Biochemist: How does a small helical binder hold a patch of strands and loops where nonpolar side chains mingle with charges and hydroxyls? The target is the transcriptional regulator MntR from Bacteroidota, and the binder has 65 residues.

Target: MRTETVENYLKTIYNLSSDNTLVVTNQQLADKLSINPASVTEALRKLHELKYVIYEKSYGTRLTTAGSKLALGIVRRHRIWETYLVKELGFGWDEVHVIAEELEHVQNDKLINKLAEILGNPVYDPHGDPIPDAKGKILKSNFIKLSETKPKGNYKVMGVIDHSTAFLKYLDKHQLIIGATITIKTIEEFDNSIILICQKKDVNISPKAAECIIVQAL

Starting binder: SEEQERENHRILKAFEEAVKRVEEDPEEFKRRYYELKKRAEALGFEFMIEQLADIYKEHPEILEQ

A model of the two together, with the target as the first chain:
């Protein structure tokens, strides 16, 4: 059975690597995990010995195929638990990450698959993040960032990239939740801020916030 | 050398971009894979050689010659 420390490294490397496409630096890992770089170096050497990563001090780290499969399994457990906590236990989407961070380390695929069955085998979690299936496959989507939308276009909110409590509460306040229909009114040329219509009200979205909201064209 | 290190970083960047599009354009991914393999081997870029060997295991049906 893998330790929580190993699993946290694998999931963190996966999340920083954009679907295992980018090499992840030691500094990125140290910052994300809030630990010193020497501990990162030691952990990466061990993960390389276990054949979960390809690591070189000067270039950084990438998951192997084996490491990627393990990371996707942890991501699946995390997102299934978040979905269960929201849908079945009534938690807010802003509360579930901390709980799921602990529960994801319960290494029991039968349990997770049974939870998924109860939930109707969901493809997306409460934040709109794709849930890997039992084989680690993630469905591709044609969703775009709100920052990539066109004026006068109609869109549906499909997900959020920033899961911070403050950001999610801000979205709730403006009814910019998953499933909401929005219309792009204007995109300010000077700073790229967006005025959109949601629930018949104008909402002003900063460029930074627009980078964190995922939409589908209608 | 500094020139070699700059070329190694160019190879690494090109590899990352190729992997992003493997599902969209597998034929282009195959071409880029073998070009990068040749460049990495010529320079002795061991980090990249190891990554190329690992990703071959993920896409044998695309990369098989």

Structural biologist: It has to cover nonpolar surface while satisfying the polar groups it buries. Every structure and binding effect here comes from computation, not experiment. Each step mutates the best design so far, the incumbent.

Biochemist: The binder's V19, in helix 1, rests on the target's T21. What's V19S likely to do to binding?

Structural biologist: Likely diminish it. No reliable pose emerges; perhaps serine offers too little nonpolar surface.

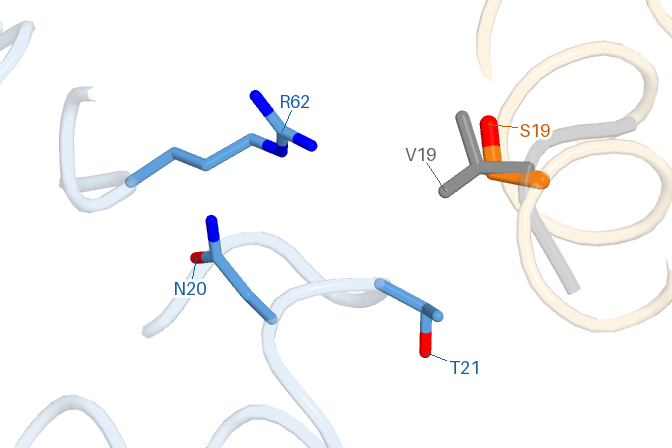
V19S on the earlier pose near target N20, T21 and R62, with the old side chain gray, the new orange and target residues blue. In every panel, a dashed line is a polar contact in that particular model; the text goes by what most predictions agree on, which may be fewer bonds.

Biochemist: E16, in the same helix, touches target L22 and hydrogen-bonds to the backbone of target V23. Is E16Q better, worse or equivalent?

Structural biologist: Predicted to be far better, and it becomes the incumbent. Q16 still touches L22, while binder V19 leaves T21. A neutral amide probably costs less to bury than a carboxylate.

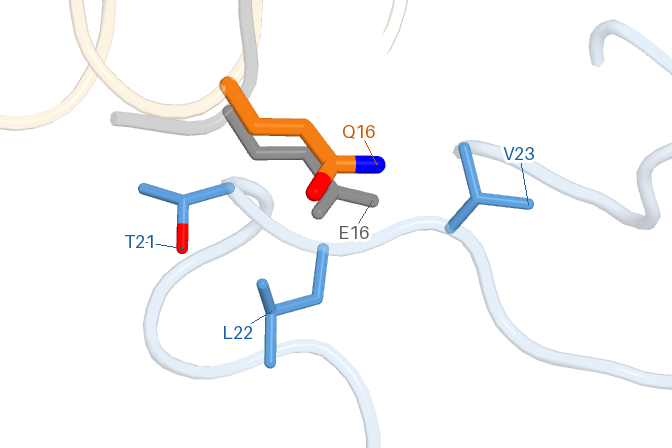
E16Q beside target T21, L22 and V23.

Biochemist: Helix 1's H9 lies against target Y59. Gain, loss or no change from H9R?

Structural biologist: A large predicted loss, with no dependable pose. A compact ring may suit that tyrosine better than a long, charged chain.

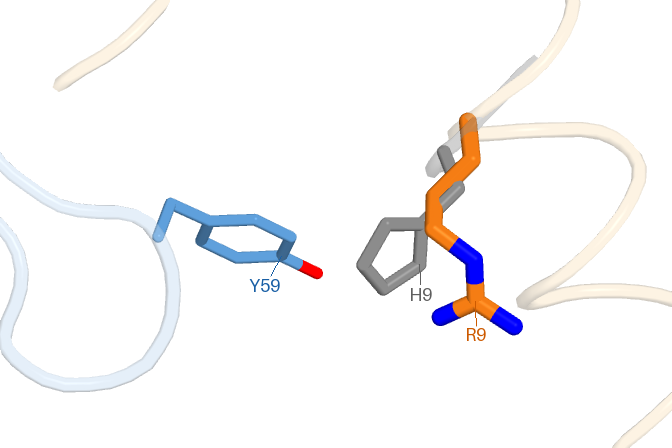
H9R on the earlier pose, with target Y59.

Biochemist: L12, a turn along, contacts target V23. Would L12I make the complex more or less stable?

Structural biologist: Much less stable in the model, and the docking is uncertain. Branching next to the backbone may disturb the helix or its packing.

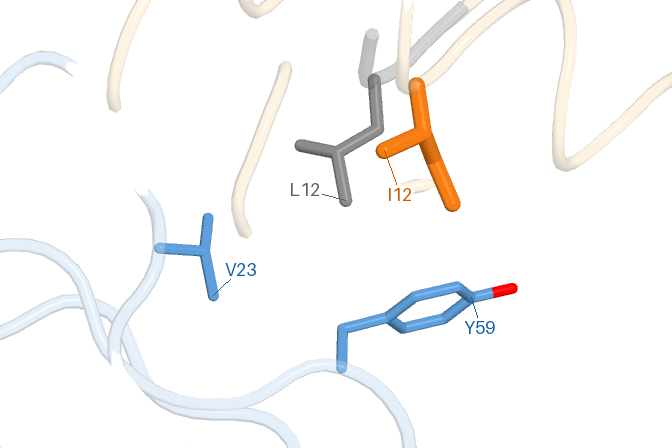
L12I on the earlier pose, with target V23 and Y59.

Biochemist: L43, in helix 2, has no steady target contact. Would L43S strengthen the grip?

Structural biologist: Yes, it's predicted to, so the incumbent is now E16Q/L43S. Serine makes no steady contact either. Binder D54 gains a hydrogen bond from its backbone to target T65, while binder L12 and K20 leave target V23 and T21. The effect is presumably indirect.

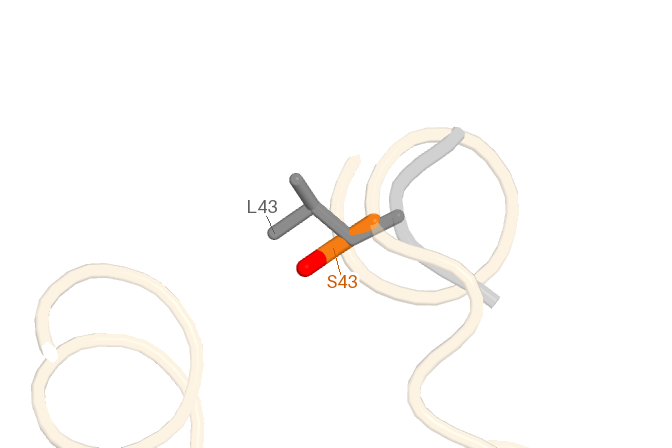
L43S, with no target residue close enough to draw.

Biochemist: In this incumbent, Q16 touches target L22 and bonds to the target's V23 backbone. What's Q16E likely to do?

Structural biologist: Likely diminish binding sharply. No trustworthy pose remains, which again suggests that negative charge is unwelcome here.

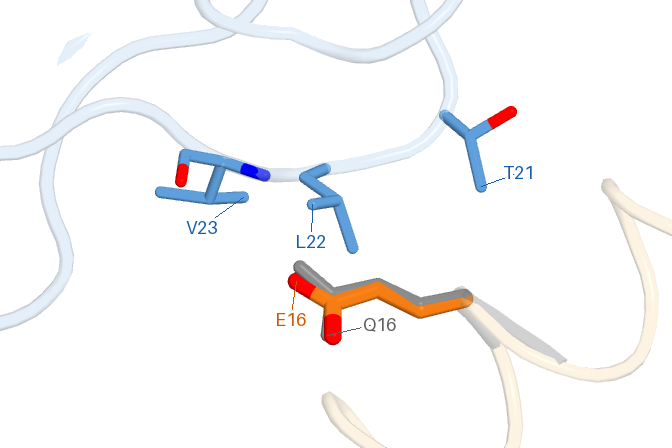
Q16E on the earlier pose, with target T21, L22 and V23.

Biochemist: E50, in helix 3, hydrogen-bonds to target H48 and leans on target I54. How does E50D rate?

Structural biologist: Equivalent, by prediction, so the incumbent stays. The shorter acid keeps I54 but loses the H48 bond, which apparently matters little.

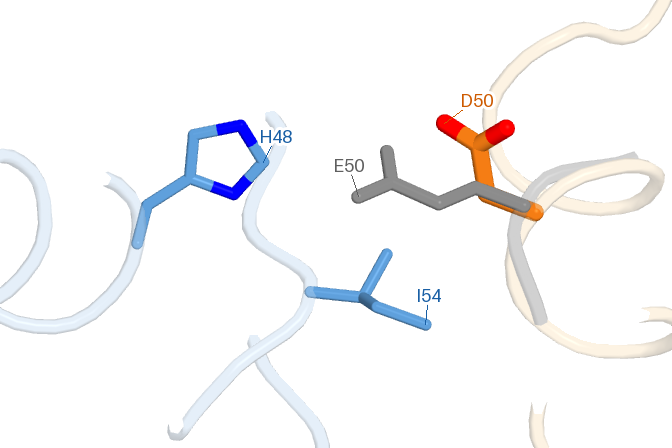
E50D beside target H48 and I54.

Biochemist: F15, in helix 1, lies against target R62. Gain, loss or no change from F15H?

Structural biologist: A computed loss. The binder shifts, H15 bonds to the target's T21 backbone, and binder E50 loses its contacts. Phenylalanine's broader face may suit arginine better.

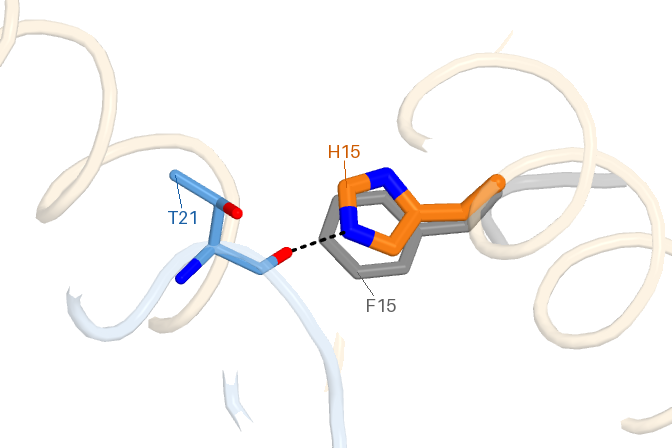
F15H near target T21, with the old binder laid onto the new pose.

Biochemist: F45, in a binder loop, contacts target Y59. Is the complex more or less stable with F45Y?

Structural biologist: Far less stable, as modelled, with no convincing pose. The added hydroxyl may lack room or a partner.

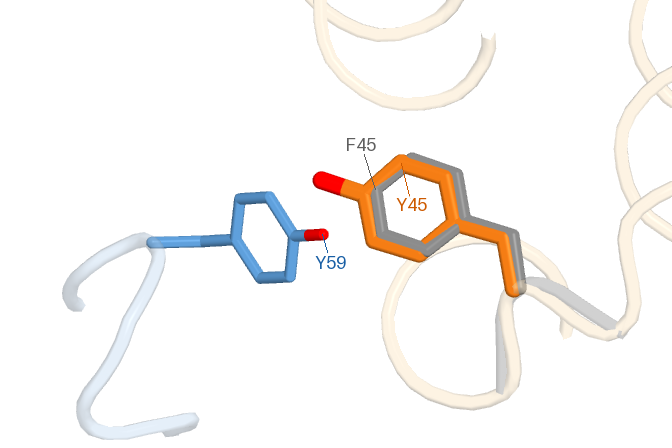
F45Y on the earlier pose, with target Y59.

Biochemist: Helix 3's D54 touches the target's I54 and T64 and makes several hydrogen bonds with its T65. Would D54S strengthen the grip?

Structural biologist: No, the predicted grip is much weaker. The binder shifts, and serine only grazes target R62. It probably cannot reproduce the carboxylate's bonding to T65.

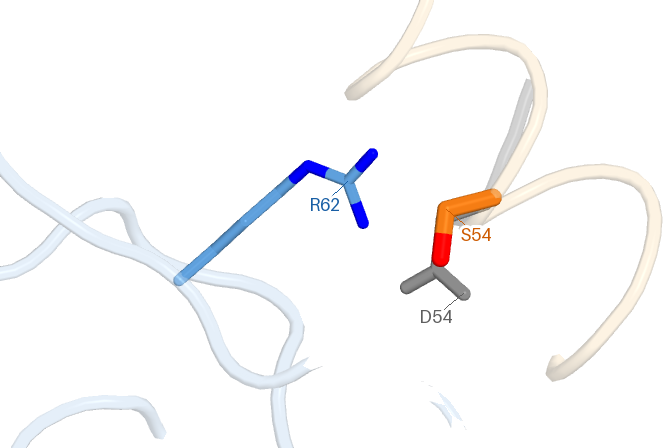
D54S near target R62, with the old binder laid onto the new pose.

Biochemist: Q51, also in helix 3, contacts target I54 and R62, hydrogen-bonding to the latter. What's Q51L likely to do?

Structural biologist: Likely nothing, and it isn't kept. Leucine touches both without that bond. Binder E58 gains a salt bridge to R62, while binder D54 loses one T65 bond, so the changes may cancel.

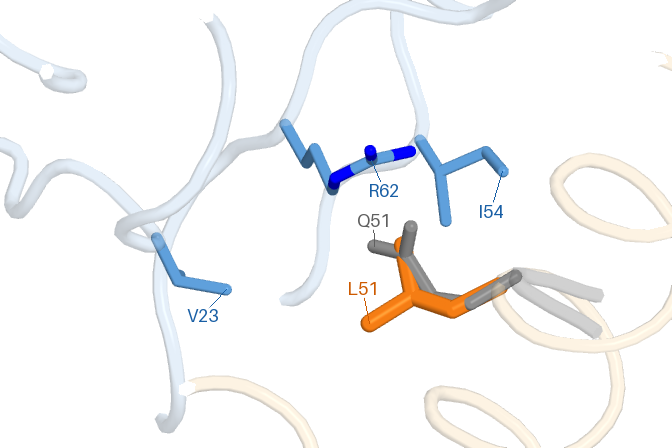
Q51L among target V23, I54 and R62.

Biochemist: Helix 3's F47 nestles among target V23, I54, Y55, E56, Y59 and G60. Is F47K better, worse or equivalent?

Structural biologist: A worse binder, the model says. It docks differently, with lysine bonding to target E88 through a salt bridge and the backbone, and touching target L89. The original pocket seems to prefer a nonpolar ring.

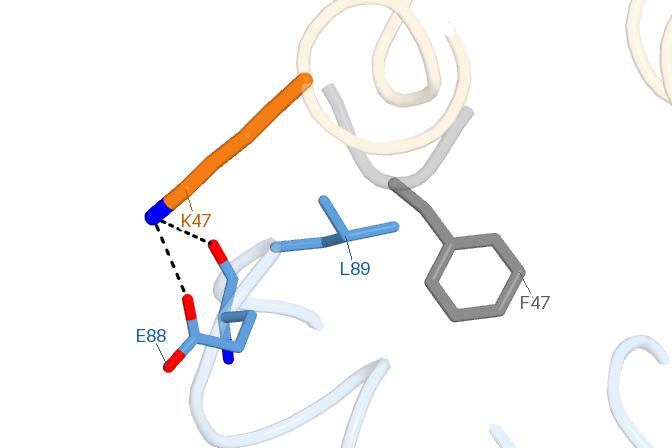
F47K near target E88 and L89, with the old binder laid onto the new pose.

Biochemist: The binder's I55, in helix 3, just brushes target R62. Gain, loss or no change from I55Q?

Structural biologist: A large computed loss, without a reliable pose. So faint a contact doesn't explain that; isoleucine may support the binder's own fold.

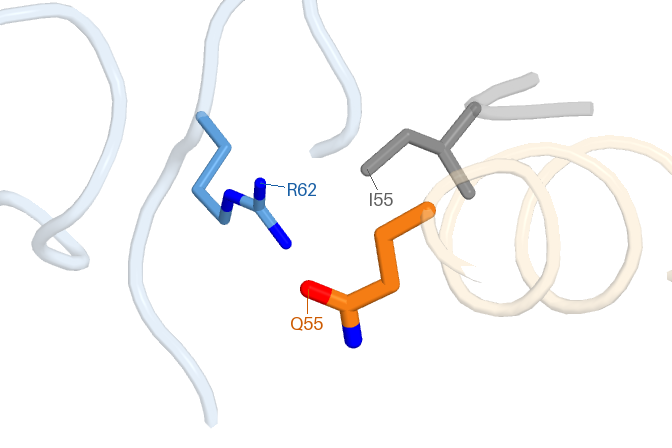
I55Q beside target R62.

Biochemist: Back to binder F15, against target R62. More or less stable with F15M?

Structural biologist: Predicted to be much less stable. Methionine makes no steady contact, and binder Q51 loses its R62 bond, though binder I55 now touches R62. With histidine's smaller setback, this suggests an aromatic face matters.

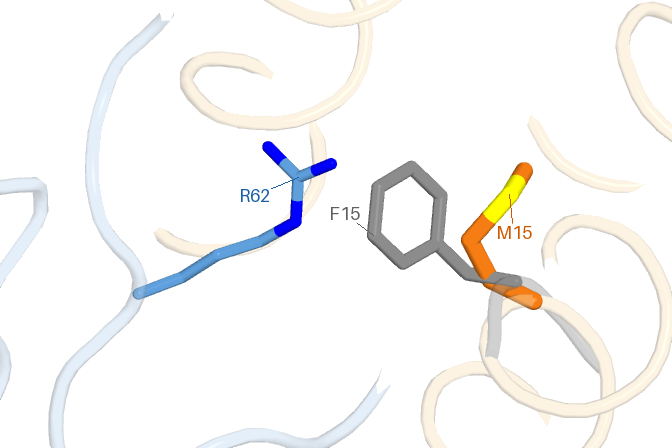
F15M beside target R62.

Biochemist: Binder Q51 again, on target I54 and R62. Would Q51W strengthen the grip?

Structural biologist: No, it's expected to weaken it. Tryptophan also reaches target V23 but makes no R62 hydrogen bond; binder F15 leaves R62, and binder D54 loses one T65 bond. Since leucine is tolerated, bulk is the likely problem.

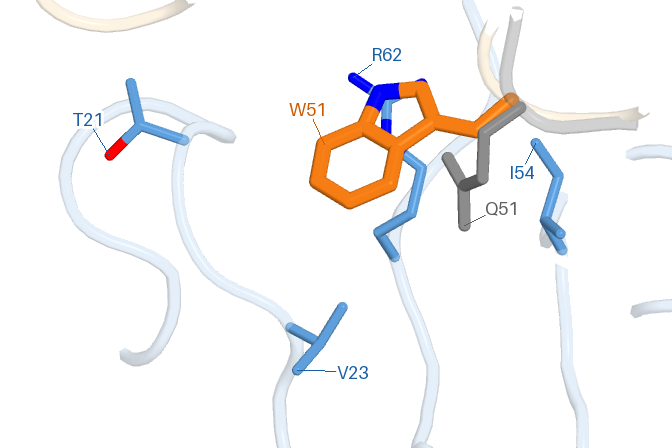
Q51W among target T21, V23, I54 and R62.

Biochemist: What's D54E likely to do, given that binder aspartate's contacts with target I54, T64 and T65?

Structural biologist: Likely diminish binding. Glutamate keeps most of them but loses the bond from its own backbone to T65, and binder E50 releases target H48. Charge alone seems insufficient; length probably matters too.

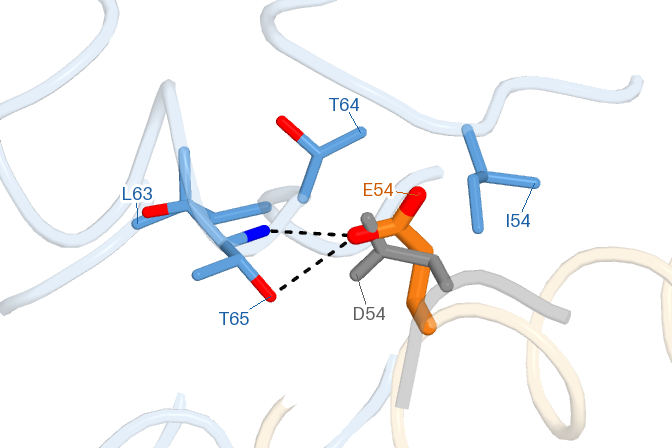
D54E beside target I54, L63, T64 and T65.

Biochemist: The binder's E23, in helix 1, grazes target K140. Is E23L better, worse or equivalent?

Structural biologist: Equivalent in the prediction, so the incumbent stands. Leucine makes no steady contact, and this edge position seems to contribute little.

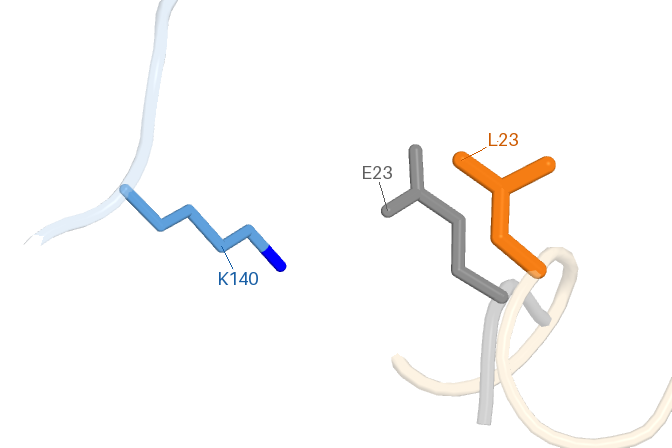
E23L near target K140.

Biochemist: The binder's loop residue F45 sits on target Y59. Gain, loss or no change from F45N?

Structural biologist: A large predicted loss, with no settled pose. Asparagine and tyrosine both add polarity, so a purely nonpolar ring appears to fit best.

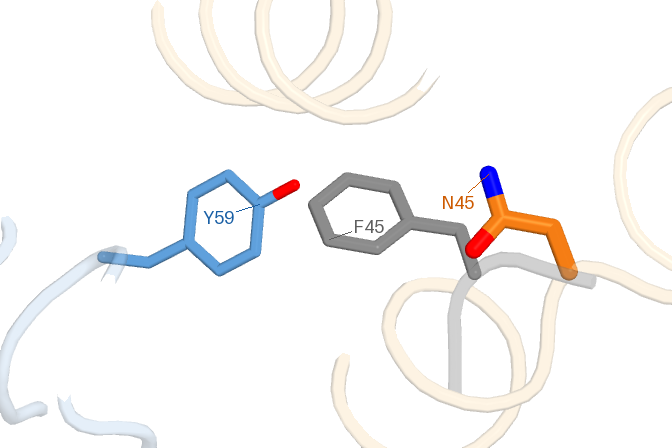
F45N on the earlier pose, with target Y59.

Biochemist: Which design comes out on top?

Structural biologist: E16Q/L43S, predicted to bind far better than the start, with a confidently modelled interface.

Final binder: SEEQERENHRILKAFQEAVKRVEEDPEEFKRRYYELKKRAEASGFEFMIEQLADIYKEHPEILEQ

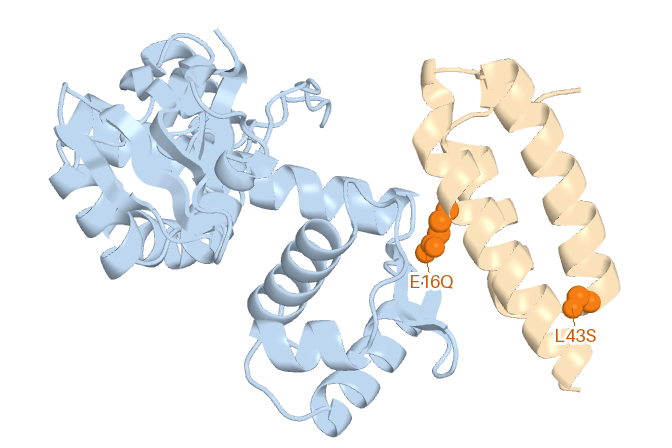
The final complex, target pale blue and binder pale orange, with the E16Q and L43S side chains as orange spheres.

Biochemist: So what does this target want?

Structural biologist: The predictions favor phenylalanine at binder position 47, in the pocket between target V23, I54 and Y59, and at 15, against target R62. Target Y59 is cradled by binder H9 and F45, with hydrogen bonds from binder E5 and N8, which go untested. The models prefer neutral glutamine at binder 16, beside target L22 and V23, and aspartate at binder 54, bonding to target T65.

Elsewhere on the binder, they favor serine over leucine at 43 and keeping L12, V19 and I55, although none makes steady contact in the final complex. Positions 23 and 50 allow some latitude, and 51 accepts glutamine or leucine. They disfavor charge at 16 or 47, arginine at 9, added polarity at 45, tryptophan's bulk at 51, and a shorter or longer side chain at 54.